# Nanobody variants against peptidyl-prolyl cis-trans isomerase

Target, peptidyl-prolyl cis-trans isomerase: MTAIANNHVVSFHYKLTNAEGETLDQSQGEPLAYLHGAGNIIPGLENALTGKAVGDKFTVNVPAAEGYGEYNPDLVQEVPAQMFQGVENIQPGMQFQAQTDDGVQIVTVKAVEGDNIVVDANFPLAGQDLTFEVEIVEIRDASQEELDHGHVHGVGGHHH

Starting nanobody, numbered sequentially along the chain: QVQLQESGGGLVQAGGSLRLSCTTSGFTRRIRALSWFRQAPGEEREFVGAIDWLGGSDYYADSVKGRFTISRDNAKNTFYLQMNSLKTEDTAVYYCAALRWIFYKPYDAGNYHYWGQGTQVTVSS

A model of the two together, with the target as the first chain:
């Protein structure tokens, strides 16, 4: 039938990789659904899906500046392990809430170096050029409820 | 797989306080935001607030700003909803939820695919 346009609910499979080819996320078994034209997904991806049809397979490249922003090395710092009292066995990839000059932010442990912990306040995808491999599975008209609310009605929704 | 479980619900008098907990497991780099929603009988799920990686700005619904606070325990895989100055209108089932990277709007329940089981909060007059 149709090319993806505003007010469609689009179901698709995707595989998200970084510039090194590492898989960061992917759909699993079930496709992901969203309301097109409502700003519910990354704008660069949404724009690339416009005009696609069921069965289309393609690659979308999203540069860091159009994704989750440039990496800022000034957001990385080394802190004493004593700052994490009550946490045993701190590992890279663990996330903590921290007070910063810009408010409360989540930081990620990047490294454990003896009595010091390297933490990073960048968004995890900052500085990464992103690649989406996409397969369009289904396109349907949104219900009036979905349009009124600006998103797909799924788990716990009224749609169907 | 990401798993979420709420606790701490109960009965409380208006003007009182209650603290909900959400224990996370299987949490991965695929999650962009951790959020609280609530649902009163016959109503849709309503956004309460979120911790979002993209912003430290006001991610609280207007109805709860100044009364509710979301925080995360750095020593545990747990985040909290501190509810103060409770009103009878706050009576609902409260859910914690997790938002995937690809989604842009943390306040829309339809964008969430990982949900806890819910915990009942009842505020009596």
């Amino acid at each position: 039938m149709t090319a993806i346009a505003n007010n469609h609910v689009v179901s698709f499979h995707y595989k998200l990789t970084n510039a090194e080819g590492e898989t960061l996320d992917q759909s699993q078994g079930e496709p992901l659904a969203y309301l097109h034209g409502a700003g519910n997904i990354i704008p660069g991806l949404e724009n690339a899906l416009t005009g696609k049809a069921v069965g289309d397979k393609f690659t979308v490249n999203v540069p860091a500046a159009e994704g989750y922003g440039e990496y800022n090395p000034d957001l990385v710092q080394e802190v004493p392990a004593q700052m994490f009292q009550g946490v045993e066995n701190i590992q890279p990839g663990m996330q903590f809430q921290a007070q910063t000059d810009d408010g409360v932010q989540i930081v990620t442990v990047k490294a454990v170096e003896g009595d010091n912990i390297v933490v990073d306040a960048n968004f995890p995808l900052a500085g990464q050029d992103l690649t989406f491999e996409v397969e369009i599975v289904e396109i349907r008209d949104a219900s009036q409820e979905e349009l009124d609310h600006g998103h797909v009605h799924g788990v716990g929704g009224h749609h169907h | 797989q990401v798993q979420l479980q709420e606790s701490g619900g109960g009965l409380v008098q208006a003007g009182g306080s209650l603290r909900l907990s959400c224990t996370t497991s299987g949490f991965t780099r695929r999650i962009r935001a951790l959020s609280w929603f609530r649902q009163a009988p016959g109503e849709e799920r309503e956004f309460v607030g979120a911790i979002d990686w993209l912003g430290g700005s006001d991610y609280y619904a207007d109805s709860v700003k100044g009364r509710f606070t979301i925080s995360r325990d750095n020593a545990k895989n747990t985040f909290y909803l501190q509810m103060n100055s409770l009103k009878t209108e706050d009576t609902a089932v409260y859910y914690c939820a997790a938002l995937r990277w690809i989604f842009y709007k943390p306040y829309d329940a339809g964008n969430y695919h990982y949900w806890g089981q819910g915990t009942q909060v009842t505020v009596s007059s």

All structures and binding outcomes were predicted from a modelled interface, not measured.

## CDR2 and the central CDR3 residues

In trial 1, L54->R with R100->G seemed to leave predicted affinity lower. In the binder, L54 of CDR2 had rested against target F123, while R100 of CDR3 had hydrogen-bonded to target Y14 and formed a salt bridge with target D25. The variant could not be placed reliably, but glycine has no side chain to make those bonds.

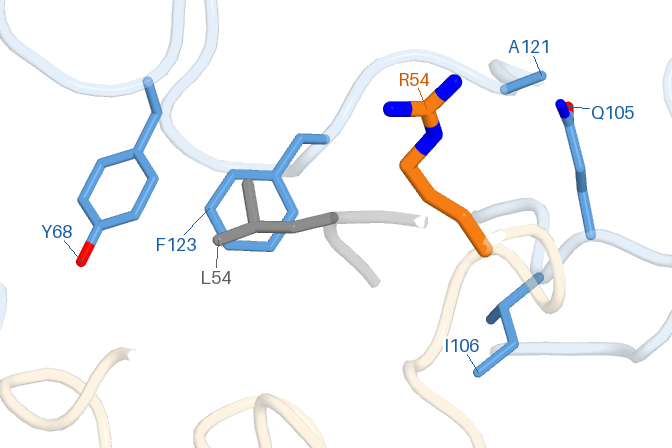
L54->R laid onto the earlier pose near target Y68 and F123, with the old side chain gray, the new one orange and target residues blue. The close-ups each come from a single predicted structure, whose polar contacts are dashed; the discussion ignores those that don't recur across predictions.

When trial 2 introduced G56->I and N111->S, modelled binding declined. Binder G56 had grazed target V104, and binder N111 had leaned on target N40. No dependable structure emerged, so crowding by isoleucine and the shorter reach of serine remained only possible causes.

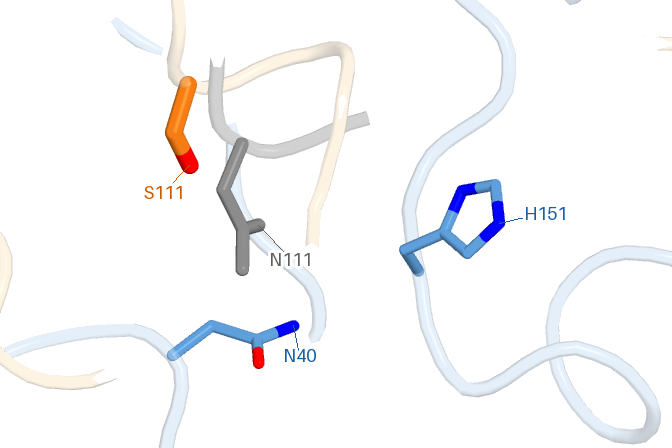
N111->S beside target N40 and H151.

Against the working design, R100->G with I102->L (trial 3) was predicted to be weaker. Binder I102 had occupied a hydrophobic pocket of target F12, Y14, L32, I41, L45 and F132, pairing backbones with target I42. The new contacts were uncertain, and the loss of arginine masked any effect of leucine's different branching.

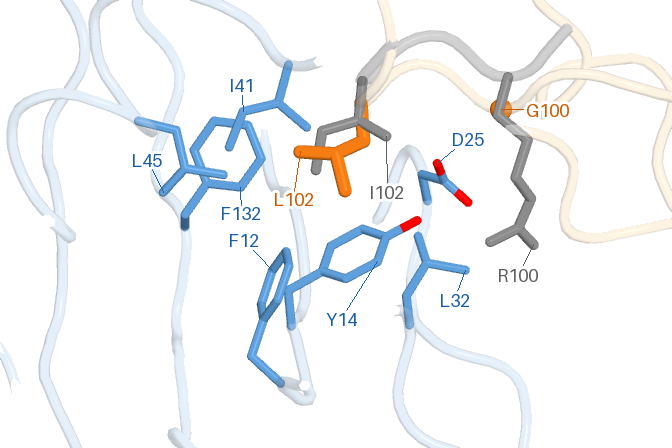
I102->L and R100->G among target F12, Y14, D25 and F132.

In trial 4, F27->P, L54->K and F103->H appeared to lower predicted affinity. Binder F27, in CDR1, had made no lasting contact, whereas binder F103 had covered target L32 and I41. The binding mode was unresolved, though polar replacements at binder 54 and 103 plausibly suited their hydrophobic partners poorly.

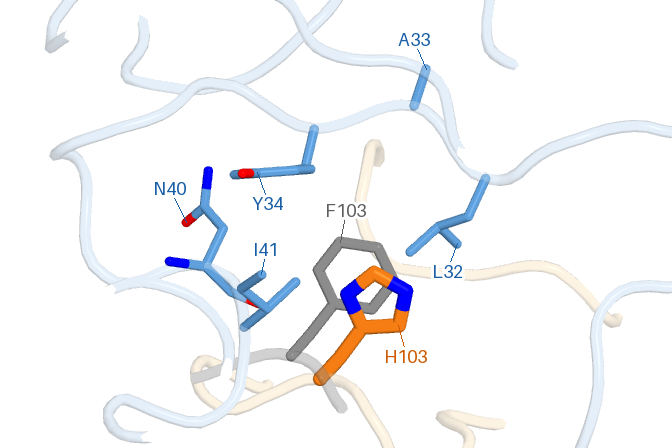
F103->H near target L32, Y34 and I41.

When trial 5 combined L54->R and F103->L, computed binding declined, leaving the starting sequence as the working design. No trustworthy complex was obtained. Arginine may have brought unwelcome charge beside target F123, and leucine may have covered target L32 and I41 less fully than the ring had.

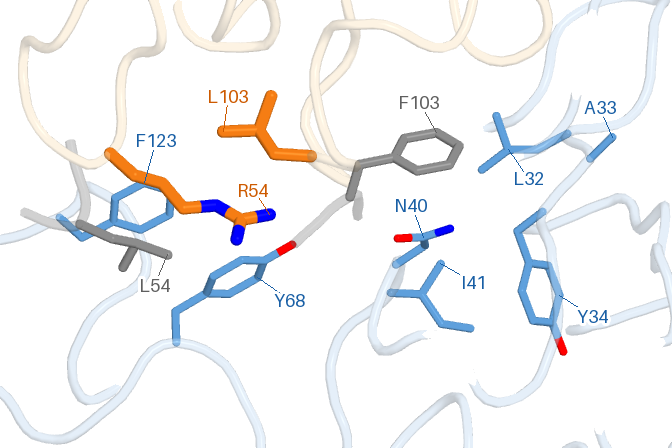
F103->L and L54->R with target L32, I41 and F123.

Compared with the working design, W101->I with K105->D (trial 6) was predicted to be stronger, and both mutations were kept. Binder I101 preserved the tryptophan's packing against target F123 and L125 and its backbone hydrogen bond to target Y68, adding packing with target D25 and Y68. Binder D105 lost lysine's bond to the target A38 backbone and only brushed target N40. A closer fit of isoleucine was a plausible cause, although neither mutation was tested alone.

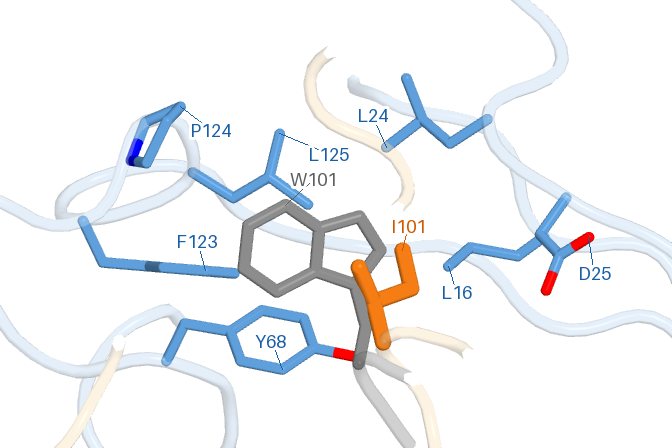
W101->I among target D25, Y68, F123 and L125.

## CDR3 around target D25 and L32

In trial 7, R100->V, F103->L and H113->Q seemed to leave predicted affinity far lower. Each original side chain had touched target L32, and binder R100 had also bonded to target Y14, D25 and the Q26 backbone. The variant's placement was doubtful, but valine could not have supplied those polar links.

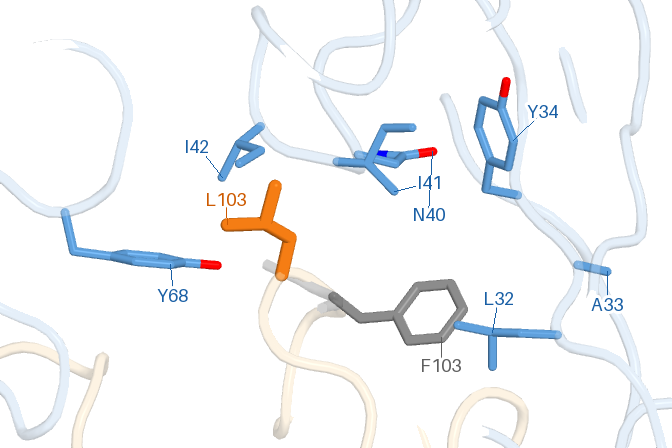
F103->L beside target L32, Y34 and I41.

When trial 8 introduced R100->H and Y114->L, modelled binding declined. Binder Y114 had only skimmed target D25. The new geometry was unreliable, but histidine, shorter than arginine and mostly neutral, was probably a poor salt-bridge partner for that aspartate.

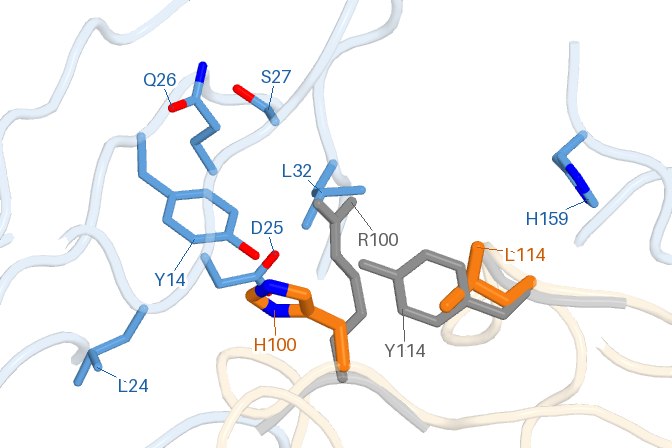
R100->H and Y114->L laid onto the earlier pose near target Y14, D25 and Q26.

Relative to the working design, R100->N, D108->E and Y112->T (trial 9) gave weaker predicted binding. Binder D108 had lain against target H151, while binder Y112 had no consistent partner. Without a credible complex, the lost positive charge near target D25 was only a suspected cause.

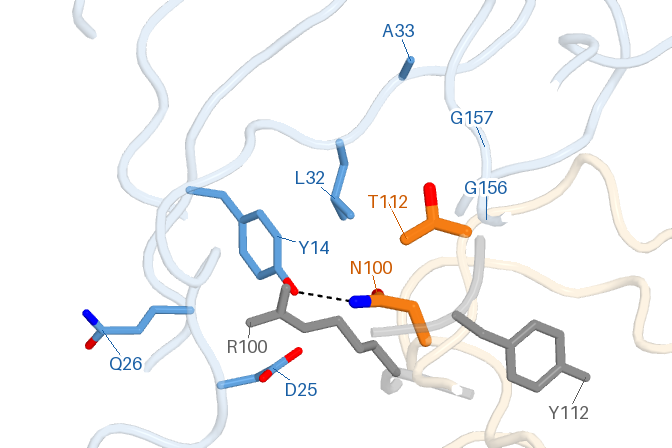
R100->N and Y112->T with target Y14, D25 and L32.

In trial 10, R29->F with I101->F appeared to reduce computed affinity. Binder R29 had scarcely reached target L125, against which binder I101 had packed. The variant's contacts could not be established, but the result fitted a preference for a branched aliphatic residue over an aromatic one at 101.

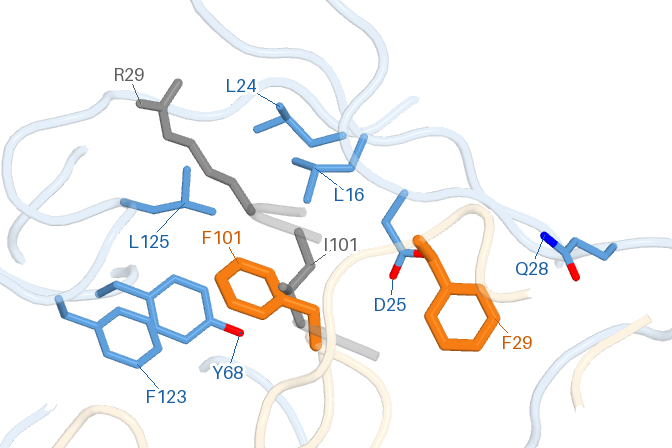
I101->F and R29->F near target Y68, F123 and L125.

## The target's A38–P43 loop and the CDR2 surface

When trial 11 introduced W53->Y, L54->M and Y104->H, predicted binding improved, and all three were carried forward. Binder Y53 kept target I106 and F123 but lost P124, while the flexible binder M54 reached target Y68 as well as F123. Binder H104 retained backbone pairing with target N40 but gave up contact with target I41 and a bond to the G67 backbone. Methionine's reach may have helped, as may a new bond from framework N74 to the target Q95 backbone, but the mixed changes did not settle the cause.

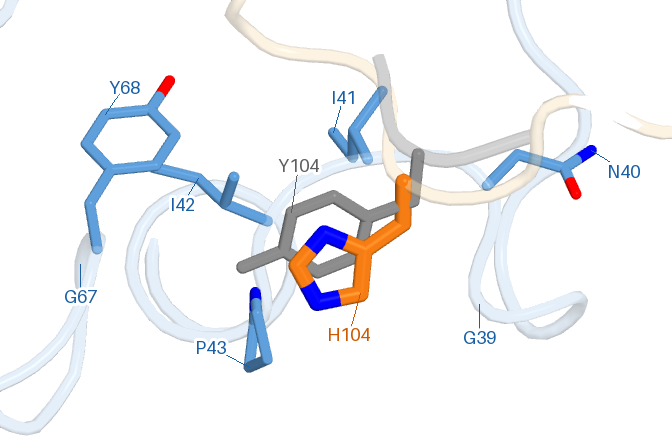
Y104->H beside target N40, I42, P43 and G67.

Against the working design, H104->N with D105->K (trial 12) was predicted to be far stronger, and both were retained. Binder N104 traded packing on target I42 and P43 for hydrogen bonds to the target G39 and I41 backbone, still pairing with N40. The restored binder K105 regained its bond to the target A38 backbone, and binder N111 gained one to target N40. A compact amide and a long donor side chain apparently suited this loop's exposed main chain.

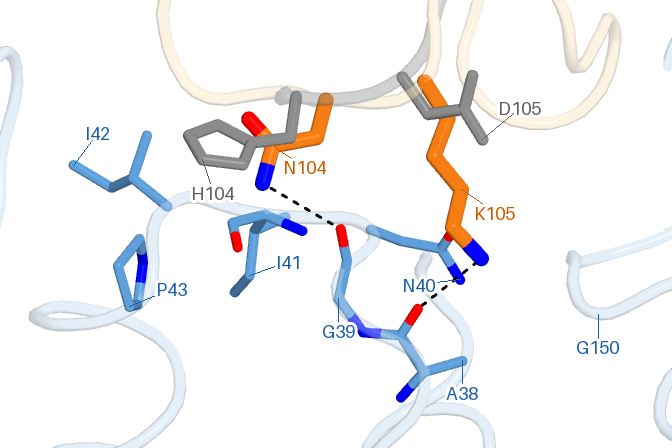
H104->N and D105->K along target A38, G39, N40 and I41.

In trial 13, G56->A with N104->H seemed to leave predicted affinity lower. Binder A56 lost glycine's backbone pairing with target I106, and binder D58 parted from target V104. Binder H104 packed against target I41 and I42 but lacked asparagine's bonds to the target G39 and I41 backbone. Either site could have accounted for the decline.

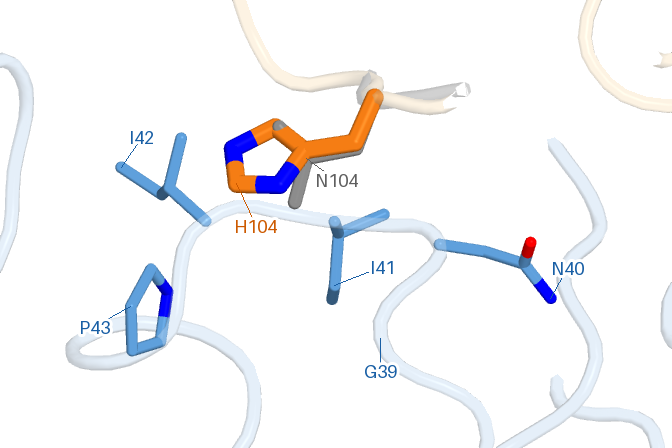
N104->H beside target G39, N40 and I41.

## The hydrophobic pocket and its surroundings

When trial 14 introduced R100->V and F103->L, modelled binding declined sharply. Binder V100 lost arginine's polar network, and binder L103 made only glancing contact with target L32, N40 and I41. The nanobody shifted, bringing its I102 against target L32 and drawing its Y53 off target F123. The original pair may therefore have helped orient the whole binder.

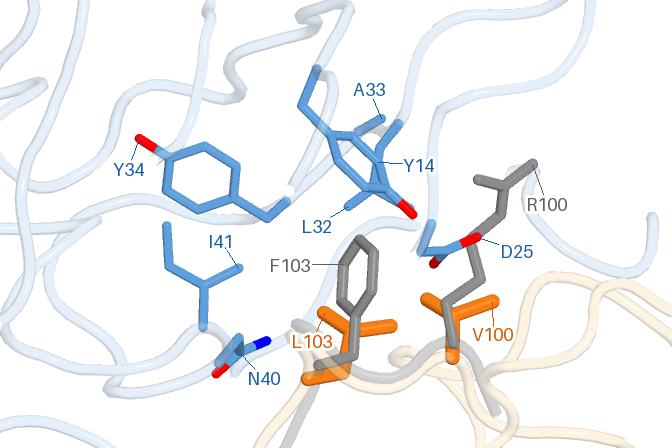
F103->L and R100->V near target Y14, D25, L32 and I41.

Compared with the working design, D52->Y with I102->Y (trial 15) was predicted to be far weaker. Binder D52 had lightly touched target I106, whereas binder I102 had nestled among target F12, Y14 and F132. No convincing arrangement was found. A bulky, hydroxyl-bearing ring may have fitted that pocket badly, though the CDR2 mutation could also have contributed.

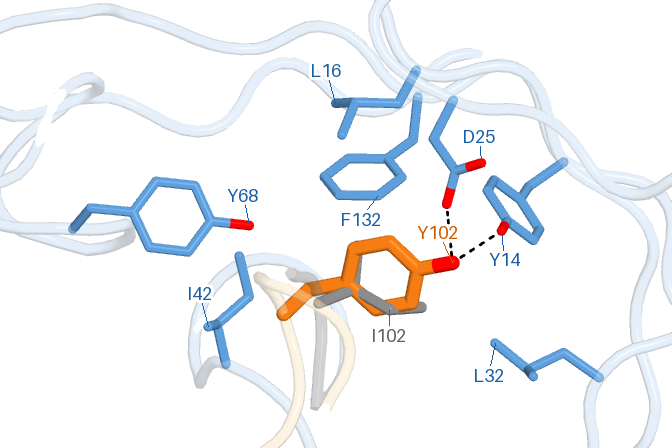
I102->Y among target Y14, I42, Y68 and F132.

In trial 16, M54->S, K105->R and N111->F appeared to leave computed affinity far lower. Binder S54 kept target F123 but lost Y68. Binder R105 bonded to the target backbone at G150 as well as A38, and binder F111 exchanged a hydrogen bond to target N40 for added packing with target Y34, H151 and V152. The losses may have outweighed the gains, but the contacts did not explain so large a drop.

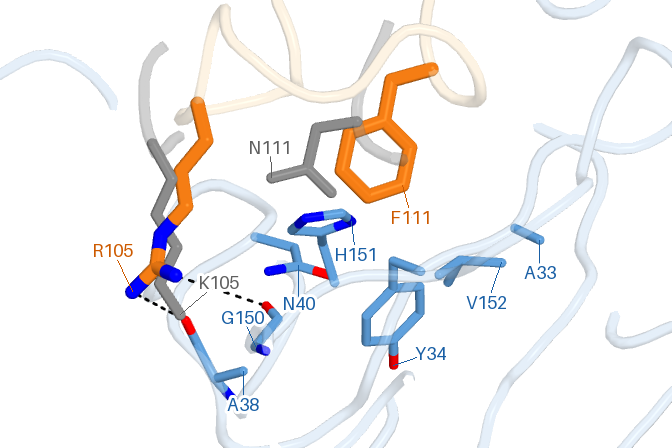
N111->F and K105->R near target Y34, A38, N40 and H151.

When trial 17 introduced I31->L, R100->K and N111->T, predicted binding declined. Binder residue 31 stayed at the fringe of target F123. Binder K100 preserved the links to target D25, Q26 and L32 but not Y14, and binder T111 lost the hydrogen bond to target N40. A new bond from binder H113 to the target A33 backbone apparently did not compensate, so charge alone may not have sufficed at 100.

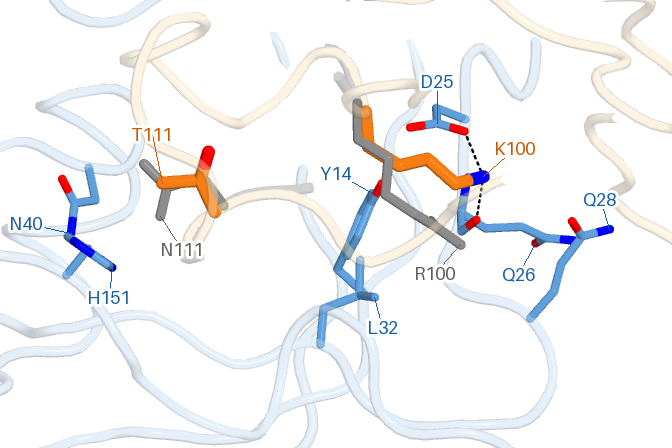
R100->K and N111->T with target Y14, D25 and N40.

## The whole interface

The best design came from trial 12 and was predicted to bind far more strongly than the start, with a confidently modelled interface. Its net mutations were W53->Y, L54->M, W101->I and Y104->N.

Final nanobody: QVQLQESGGGLVQAGGSLRLSCTTSGFTRRIRALSWFRQAPGEEREFVGAIDYMGGSDYYADSVKGRFTISRDNAKNTFYLQMNSLKTEDTAVYYCAALRIIFNKPYDAGNYHYWGQGTQVTVSS

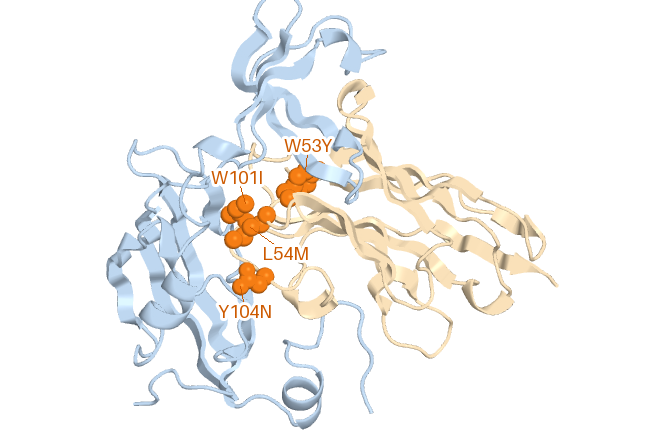
The final complex, with the target pale blue, the binder pale orange and side chains differing from the start as orange spheres.

The predictions favored an interface carried by the binder's CDR3: arginine at 100 for target Y14 and D25, isoleucine at 101 against target Y68, F123 and L125, isoleucine at 102 in the aromatic pocket, and phenylalanine at 103 over target L32 and I41. Along the target's A38–I41 stretch, they favored hydrogen bonding by binder N104, K105 and N111. In CDR2, binder Y53 and M54 covered target F123, while binder G56 paired backbones with target I106.

Because mutations always came in groups, these preferences remained inferences. The predictions disfavored variants that replaced binder R100, I102 or F103, put a charged or small polar residue at 54, added a side chain at 56, or removed the amide at 111.